Mutations in a minibinder against a Lentzea DUF3558 protein

The target is a DUF3558 domain-containing protein from Lentzea.

Target sequence: MNRPKAVDLKTLDPCTLVTPEVKTALGVRLATPGTPDPEYGAGSKACGNNYEDRTYSSAIHTLLNGGVDRLKRTVGEAELTPLQVAGYPAYLDQRETKNIGPACDIYIDAHDGQLLLVSAFAFAEPKATADGACAQATKLANAVGPVLATK

Starting binder sequence: NEEDEEEEEKLLVLLSILAPLIRKYYRKMDEDPDNEEFREKYERLLVRFKMIFRIYETIRRRRR

Co-folded model of the target and the binder:
């Protein structure tokens, strides 16, 4: 309950968080709706993002199928790195996944039972690293977090 | 060549949507190996990802 403002994500389009100001600040070229996983719950939405710098790409998902307690149970508390994003409690998961290049997930505690997932990835980029993916995810999270607080 | 750049960007967006889903089901499959539904979802997502990635890589190589 340490949120600046609890934000109900049930109808939120995460692409609306990628405002013209965010696009300019981070060099985002496209922010486009995508098909979310039905397991994330009815009303879940996804936004895929790419950048002028093609090293990393990112996505934002609204997760409506459980909050921080569910996240800690399913991912495991030891695998999560706690941080703050625009005053929201957040959790970073940098674990490697077979067949996917460097990646990083940041879960933002937006509301009871709901998370905003901000992820970044690299696809066949030799200079990309997991730390770089986390830096990109963190930049996006910090840019959209203040926008989230206005919803 | 502008059409190739635009297509490359659209493919990156599709890969970006798929990647966290693949990560999710990979972990679920690893944690519950007896659940064939998780393995099946992981494999389907990965096939789709690899198909999109192959097209993306072909376009990127042409532009270099």
């Amino acid at each position: 309950m340490n949120r600046p403002k609890a934000v109900d994500l049930k109808t939120l389009d995460p692409c609306t968080l990628v405002t013209p100001e965010v696009k300019t600040a981070l060099g985002v070229r496209l922010a486009t709706p995508g098909t979310p996983d039905p397991e994330y719950g009815a009303g879940s939405k996804a936004c895929g993002n790419n950048y002028e710098d093609r090293t990393y790409s990112s996505a934002i998902h609204t997760l409506l199928n459980g909050g921080v307690d569910r996240l800690k149970r399913t991912v495991g508390e030891a695998e999560l790195t706690p941080l703050q994003v625009a005053g929201y409690p957040a959790y970073l998961d940098q674990r490697e996944t077979k067949n996917i290049g460097p990646a990083c997930d940041i879960y933002i505690d937006a509301h009871d039972g709901q998370l905003l997932l901000v992820s970044a990835f690299a696809f066949a980029e030799p200079k990309a690293t997991a730390d770089g993916a986390c830096a990109q995810a963190t930049k996006l999270a910090n840019a959209v977090g203040p926008v989230l607080a206005t919803k | 060549n502008e059409e190739d750049e635009e297509e490359e960007e659209k493919l990156l967006v599709l890969l970006s949507i798929l990647a966290p889903l693949i990560r999710k089901y990979y972990r679920k499959m690893d944690e519950d190996p007896d659940n064939e539904e998780f393995r099946e979802k992981y494999e389907r997502l990965l096939v789709r990802f690899k198909m999109i990635f192959r097209i993306y890589e072909t376009i990127r190589r042409r532009r270099r």

All structures and binding outcomes described here are computed predictions, not measurements.

Owing to E9A/L12M/R27E/R60N, the complex is predicted to weaken relative to the starting design, which remains the parent (the best design so far). In the parent, binder E9 forms salt bridges with target R29 and R54, binder R27 with target D93 and D105, and binder R60 with target E125, while binder L12 rests on target N50. The variant has no reliably modelled pose. Lost charge pairing is a plausible cause, but no mutation can be singled out.

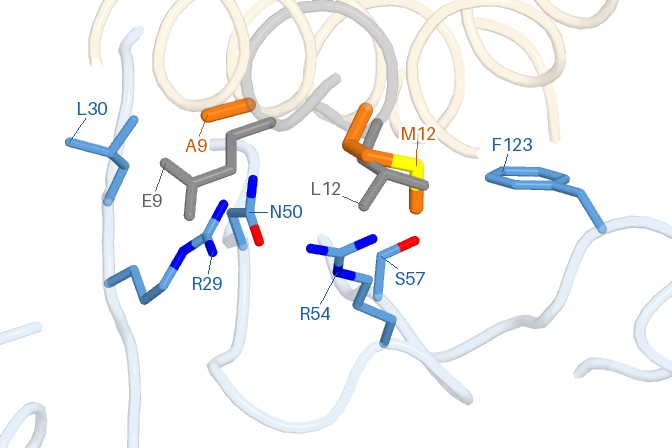
L12M and E9A near target R29, N50 and R54, with old side chains gray, new ones orange and target residues blue. Dashes in these pictures mark polar contacts in a single prediction; the text counts only contacts that most of the models share.

The E31R variant is predicted to leave the binder far better able to bind the target. Binder E31, on helix 1, only grazes target T74 and R95, whereas arginine hydrogen-bonds to the backbone of target R73 and T74. Its long side chain probably reaches carbonyl oxygens near the end of a target helix, to which glutamate cannot donate hydrogen bonds. This variant becomes the parent.

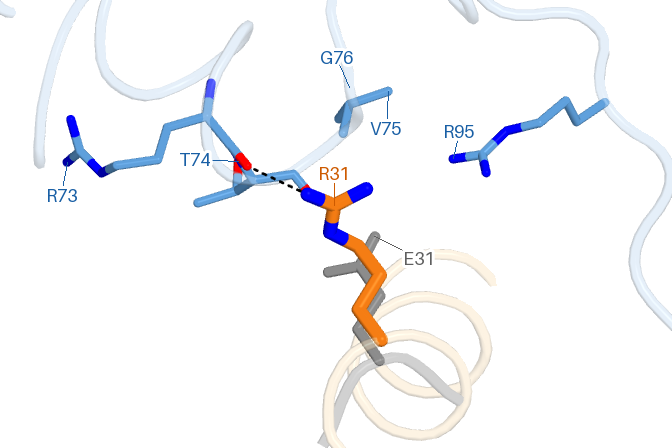
E31R beside target R73, T74 and R95.

The complex bearing E5Q/V13T/R31H/L46F is expected to be far looser than the parent's, and the variant is dropped. Binder H31 loses the backbone hydrogen bonds of the longer arginine, and binder Q5 loses the salt bridge to target R29. Binder T13 trades packing against target G48 for a hydrogen bond to N50, while binder F46 still meets target N99. Given the effect of E31R, losing that arginine is a likely contributor.

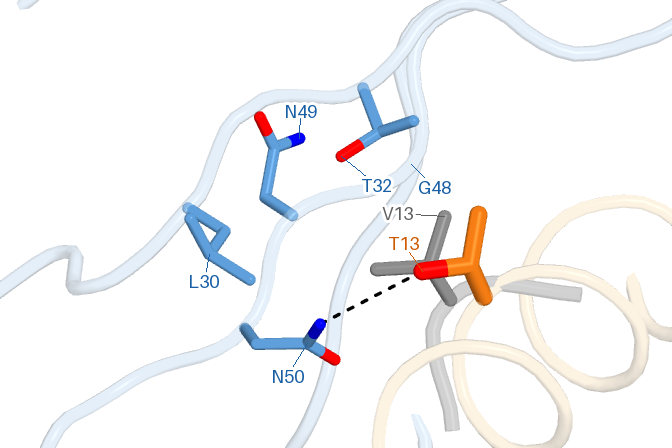
V13T among target T32, G48 and N50.

In the predictions, K10L/I17M/A19V/R23E appears to compromise binding severely, so the parent stands. Binder R23 forms a salt bridge with target D105 and hydrogen-bonds to target T97 and the backbone of D93 and R95. Glutamate pairs with target R95 and still bonds to T97, but loses the backbone bonds and brings negative charge close to D105. This reversal is the leading suspect, since binder positions 17 and 19 retain packing and position 10 makes no lasting contact.

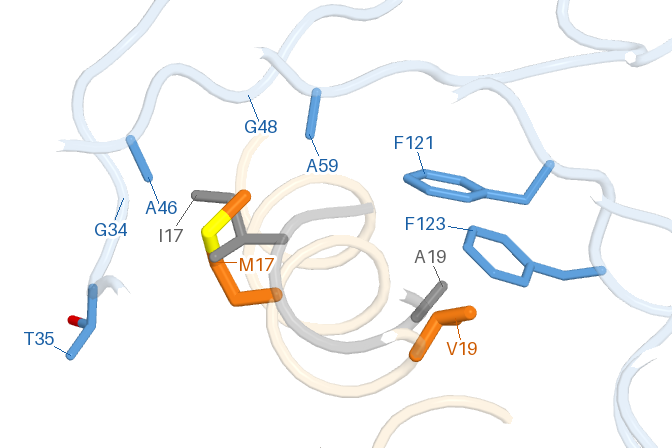
I17M and A19V with target G34, A46, F121 and F123.

Owing to L46R/R63L, both in helix 2, the modelled complex weakens greatly, and neither mutation is kept. Binder R46 lies against target N99 as leucine does, and binder L63 removes a positive charge from the vicinity of target R54. These local changes do not explain the result, although contacts are lost elsewhere, including the salt bridge from binder E5 to target R29.

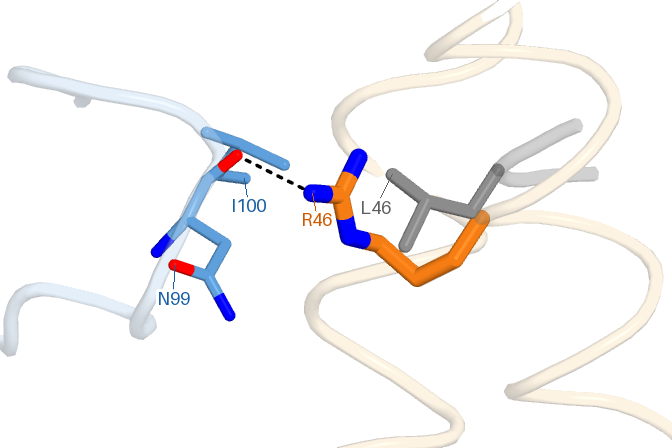
L46R next to target N99 and I100.

The E8Y variant is predicted to be less able to bind the target and is set aside. Binder E8 forms a salt bridge with target R54, which tyrosine replaces with a hydrogen bond and packing. Although binder R23 gains contacts elsewhere, a neutral ring seems a poorer partner for this target arginine than a carboxylate.

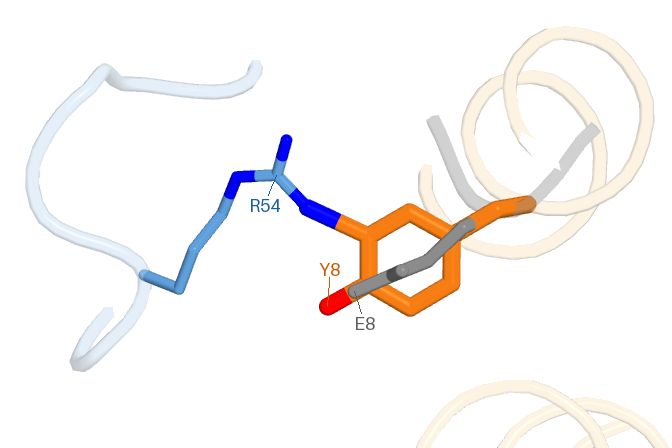
E8Y beside target R54.

The complex formed with the binder bearing I22N is computed to be far looser than with the parent, which is retained. Binder I22 packs against target I100, a hydrophobic loop residue, and the variant cannot be placed on the target with confidence. Polar asparagine presumably fails to replace this nonpolar contact and may also make helix 1 less stable.

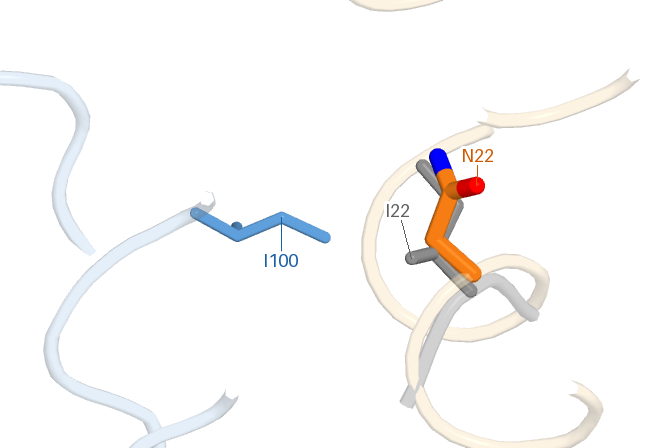
I22N next to target I100.

By prediction, V13I/P20R/I22M/Y26F appears to impair binding greatly and is not carried forward. In the parent, binder V13 contacts target T32 and G48, binder P20 target S119 and F121, binder I22 target I100, and binder Y26 target T97 and K98. No dependable pose emerges for the variant. A bulky, charged arginine may fit poorly at position 20, or position 22 may again be sensitive to replacement.

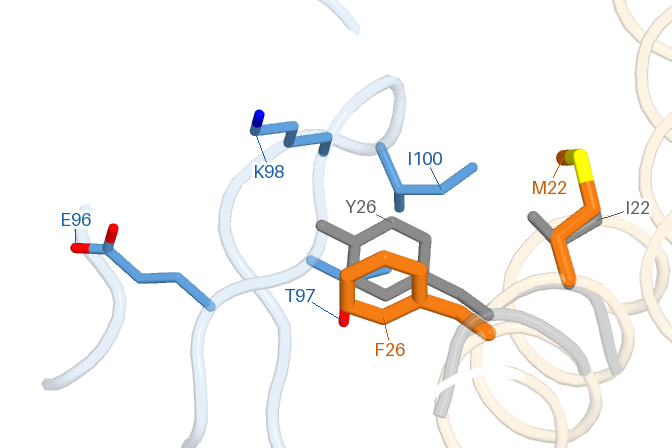
Y26F and I22M near target T97, K98 and I100, with the variant superimposed on the parent's pose.

Owing to Y26L/F53T, the predicted complex weakens, leaving the parent unchanged. Binder L26 still touches target T97 but no longer K98. On helix 2, binder F53 lies against target F123 and A124, whereas the small, polar threonine makes no persistent contact. Reduced packing on the target's loops may account for the decline, though this variant does not separate the two mutations.

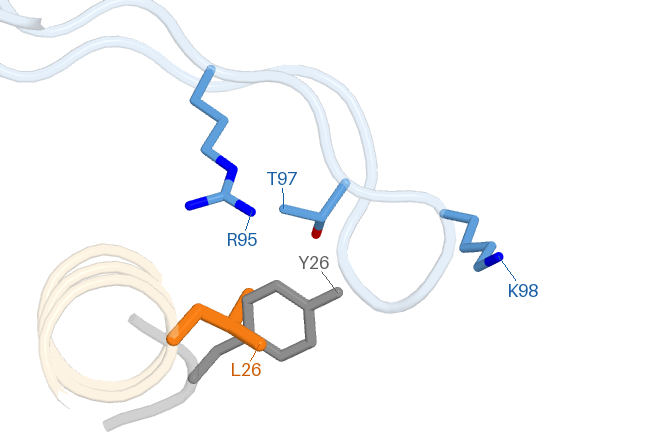
Y26L with target R95, T97 and K98.

The V13I/R27H variant is expected to bind the target better and becomes the parent. The larger binder I13 keeps target T32 and G48 and also reaches L30 and N50. Binder H27 gives up the salt bridges to target D93 and D105, but hydrogen-bonds to the backbone of target E96 and no longer sets arginine's charge beside target R95. Fuller packing, reduced repulsion or both may be responsible.

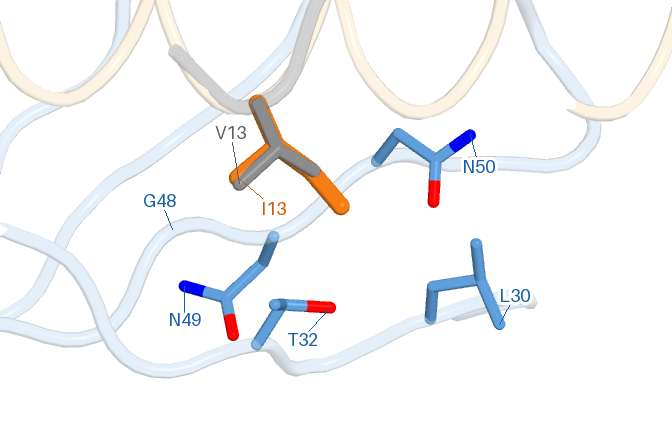
V13I among target L30, T32, G48 and N50.

The modelled complex bearing L12R is likely no different in strength from the parent's, and leucine is retained. Like leucine, binder R12 packs against target N50 and F123. It adds a hydrogen bond to the backbone of target R54 but also approaches that residue's positive charge, and the two effects may cancel.

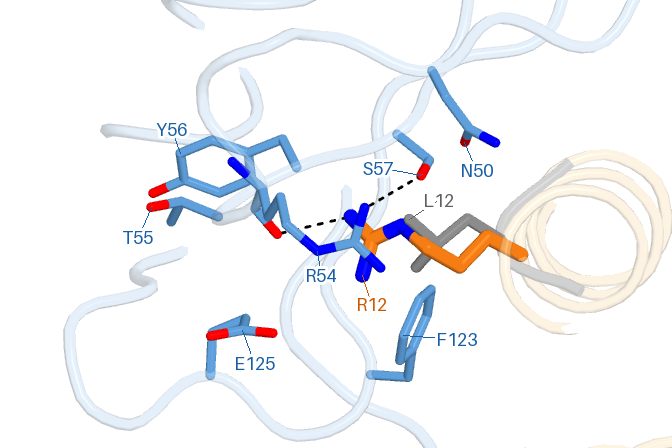
L12R near target N50, R54, S57 and F123.

As computed, E8M/E9P appears to compromise binding heavily, and both mutations are discarded. Binder M8 loses the salt bridge to target R54, and binder P9 loses those to target R29 and R54, touching only L30. Removing both acids probably leaves this basic patch poorly matched, and proline may also distort helix 1.

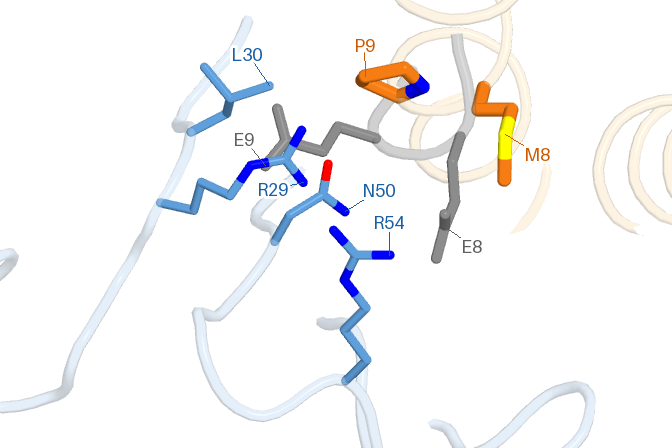
E9P and E8M with target R29, L30, N50 and R54.

Owing to E9D/P20V/L21A/Y25W, the complex is predicted to strengthen, and this variant becomes the parent. Binder D9 preserves the salt bridges to target R29 and R54 and hydrogen-bonds to N50. Binder V20 packs against target H61 and F121 in place of S119. Binder A21 exchanges packing against target Y40 for a backbone hydrogen bond to it, and binder W25 keeps a hydrogen bond to target D37 while resting on E39. Removing a proline from within the helix may help, but the contributions cannot be separated.

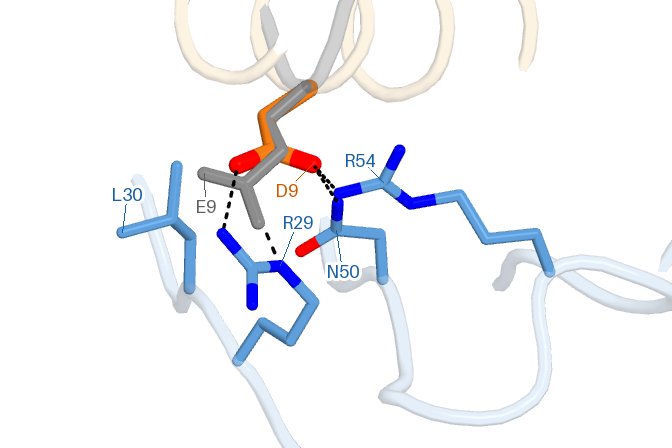
E9D among target R29, L30, N50 and R54.

The L12E/Y26R/F49E/Y56I variant is predicted to be far less able to bind and is rejected. Binder E49 loses phenylalanine's packing against target I100 and F123, while position 56 stays peripheral. Binder residue 12 moves from target S57 and F123 toward R29 and R54, residue 26 moves toward target I100 and A103, and binder E8 loses target R54. The binder thus seems to shift, perhaps because carboxylates suit the hydrophobic surface around target F123 poorly.

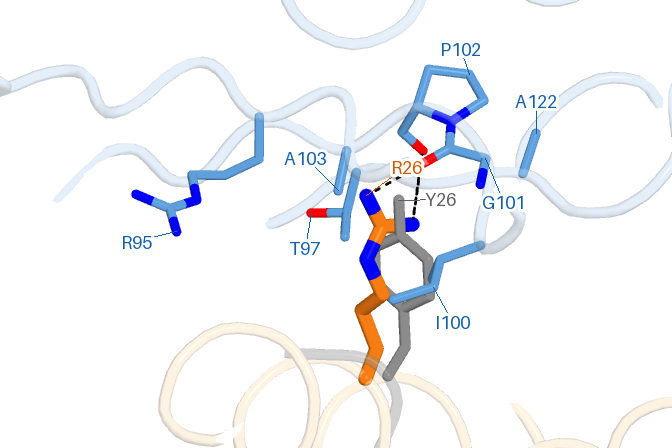
Y26R near target T97, I100, G101, P102 and A103, with the parent superimposed on the new pose.

The complex with the binder bearing E5K/L12Y/L15Q/F49Y is expected to be looser than with the parent, which stays in place. Binder K5 replaces salt bridges to target R29 and R54 with a positive charge next to R29. Binder Y12 and Q15 still contact target F123, but binder Y49 keeps only target I100. Repulsion and added polarity at a hydrophobic patch are both plausible causes.

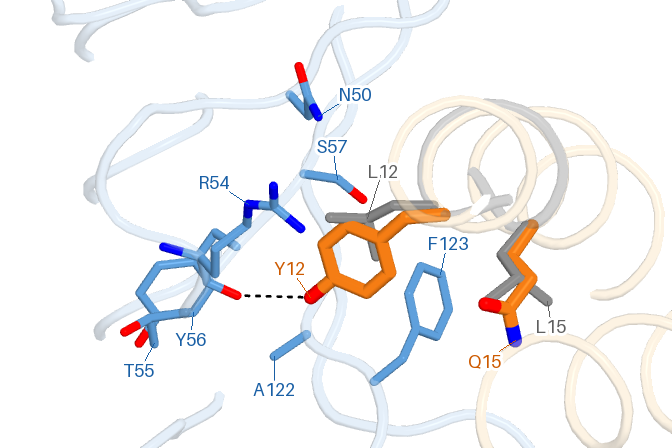
L12Y and L15Q with target N50, R54, S57 and F123.

In the predictions, K24R appears to be neutral and is not adopted. Either binder side chain packs against target Y40 and hydrogen-bonds to target Y107. Arginine adds a salt bridge to target E39 but also sits close to target R70, so repulsion may offset the gain.

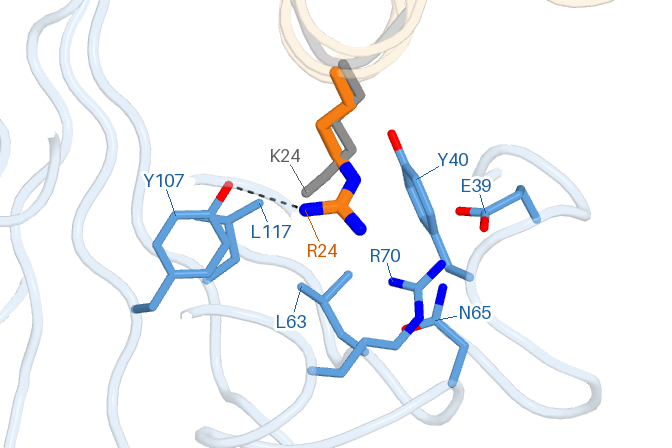
K24R among target E39, Y40, R70 and Y107.

Owing to E8D/A19S, the computed complex weakens, and the parent is kept. Binder D8 retains its charge but scarcely reaches target R54, losing the salt bridge. Binder S19 contacts target F121 and F123 as alanine does, though its hydroxyl may suit those rings less well. Together with E8Y, this suggests that position 8 benefits from both the charge and the length of glutamate.

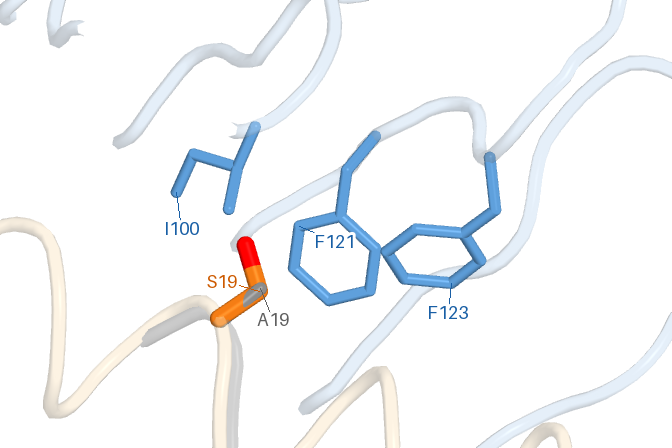
A19S beside target I100, F121 and F123.

The K28F/L46V variant is predicted to bind about as well as the parent and does not replace it. Binder F28 loses the salt bridge to target E39, but removes a like charge near target R70 and packs against target E39 and T74, possibly an even exchange. Binder V46 maintains the contact with target N99.

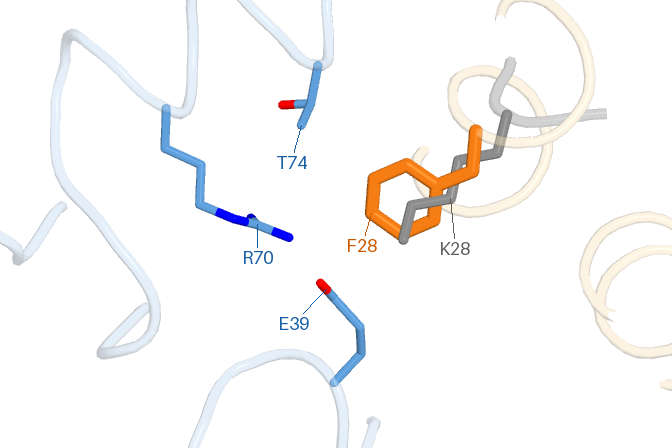
K28F with target E39, R70 and T74.

The complex bearing Y26A is expected to be about as tight as the parent's, and tyrosine is retained. Binder Y26 lies against target T97 and K98, whereas alanine only brushes T97. The ring therefore seems to contribute little in this parent, which points tentatively to F53T as the costlier mutation in Y26L/F53T.

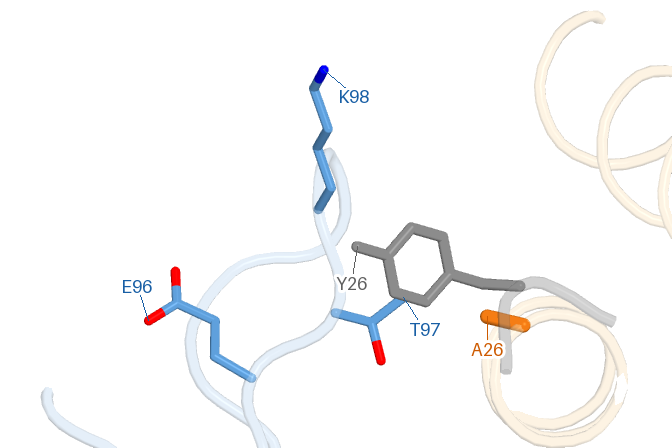
Y26A near target E96, T97 and K98.

The best design overall carries E9D/V13I/P20V/L21A/Y25W/R27H/E31R. It is predicted to bind far better than the starting design, with a confidently modelled interface.

Final binder sequence: NEEDEEEEDKLLILLSILAVAIRKWYHKMDRDPDNEEFREKYERLLVRFKMIFRIYETIRRRRR

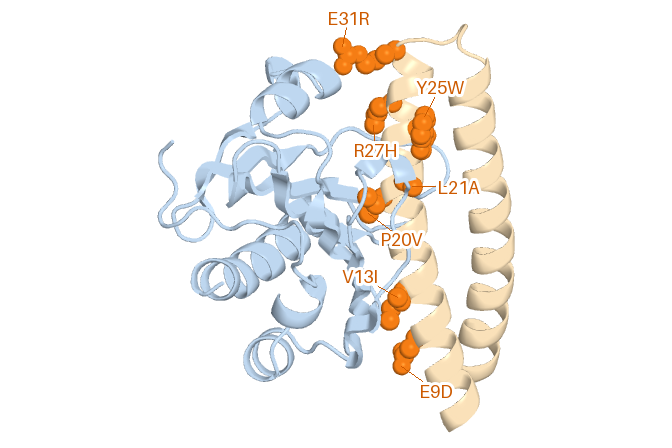
The final complex, with the target pale blue, the binder pale orange and side chains that differ from the start as orange spheres.

The predictions favor a binder whose first helix presents acids to target R29 and R54: glutamate at positions 5 and 8, and aspartate or glutamate at 9. Farther along, they favor arginine at 23, facing target D93 and D105, and at 31, reaching the backbone of target T74. Only at position 31 is a gain traced to a single mutation. Binder I13, V20, A21, W25 and H27 are favored as members of combinations.

The predictions also favor nonpolar side chains against target I100, F121 and F123, most clearly isoleucine at binder position 22, and probably leucine at 15, alanine at 19 and phenylalanine at 49 and 53. Binder positions 12, 24, 26, 28 and 46 tolerate at least some substitution. The changes they disfavor are removing or reversing the paired charges at positions 5, 8, 9 and 23, placing polar or charged groups at 22, 49 or 53, and possibly introducing proline within helix 1.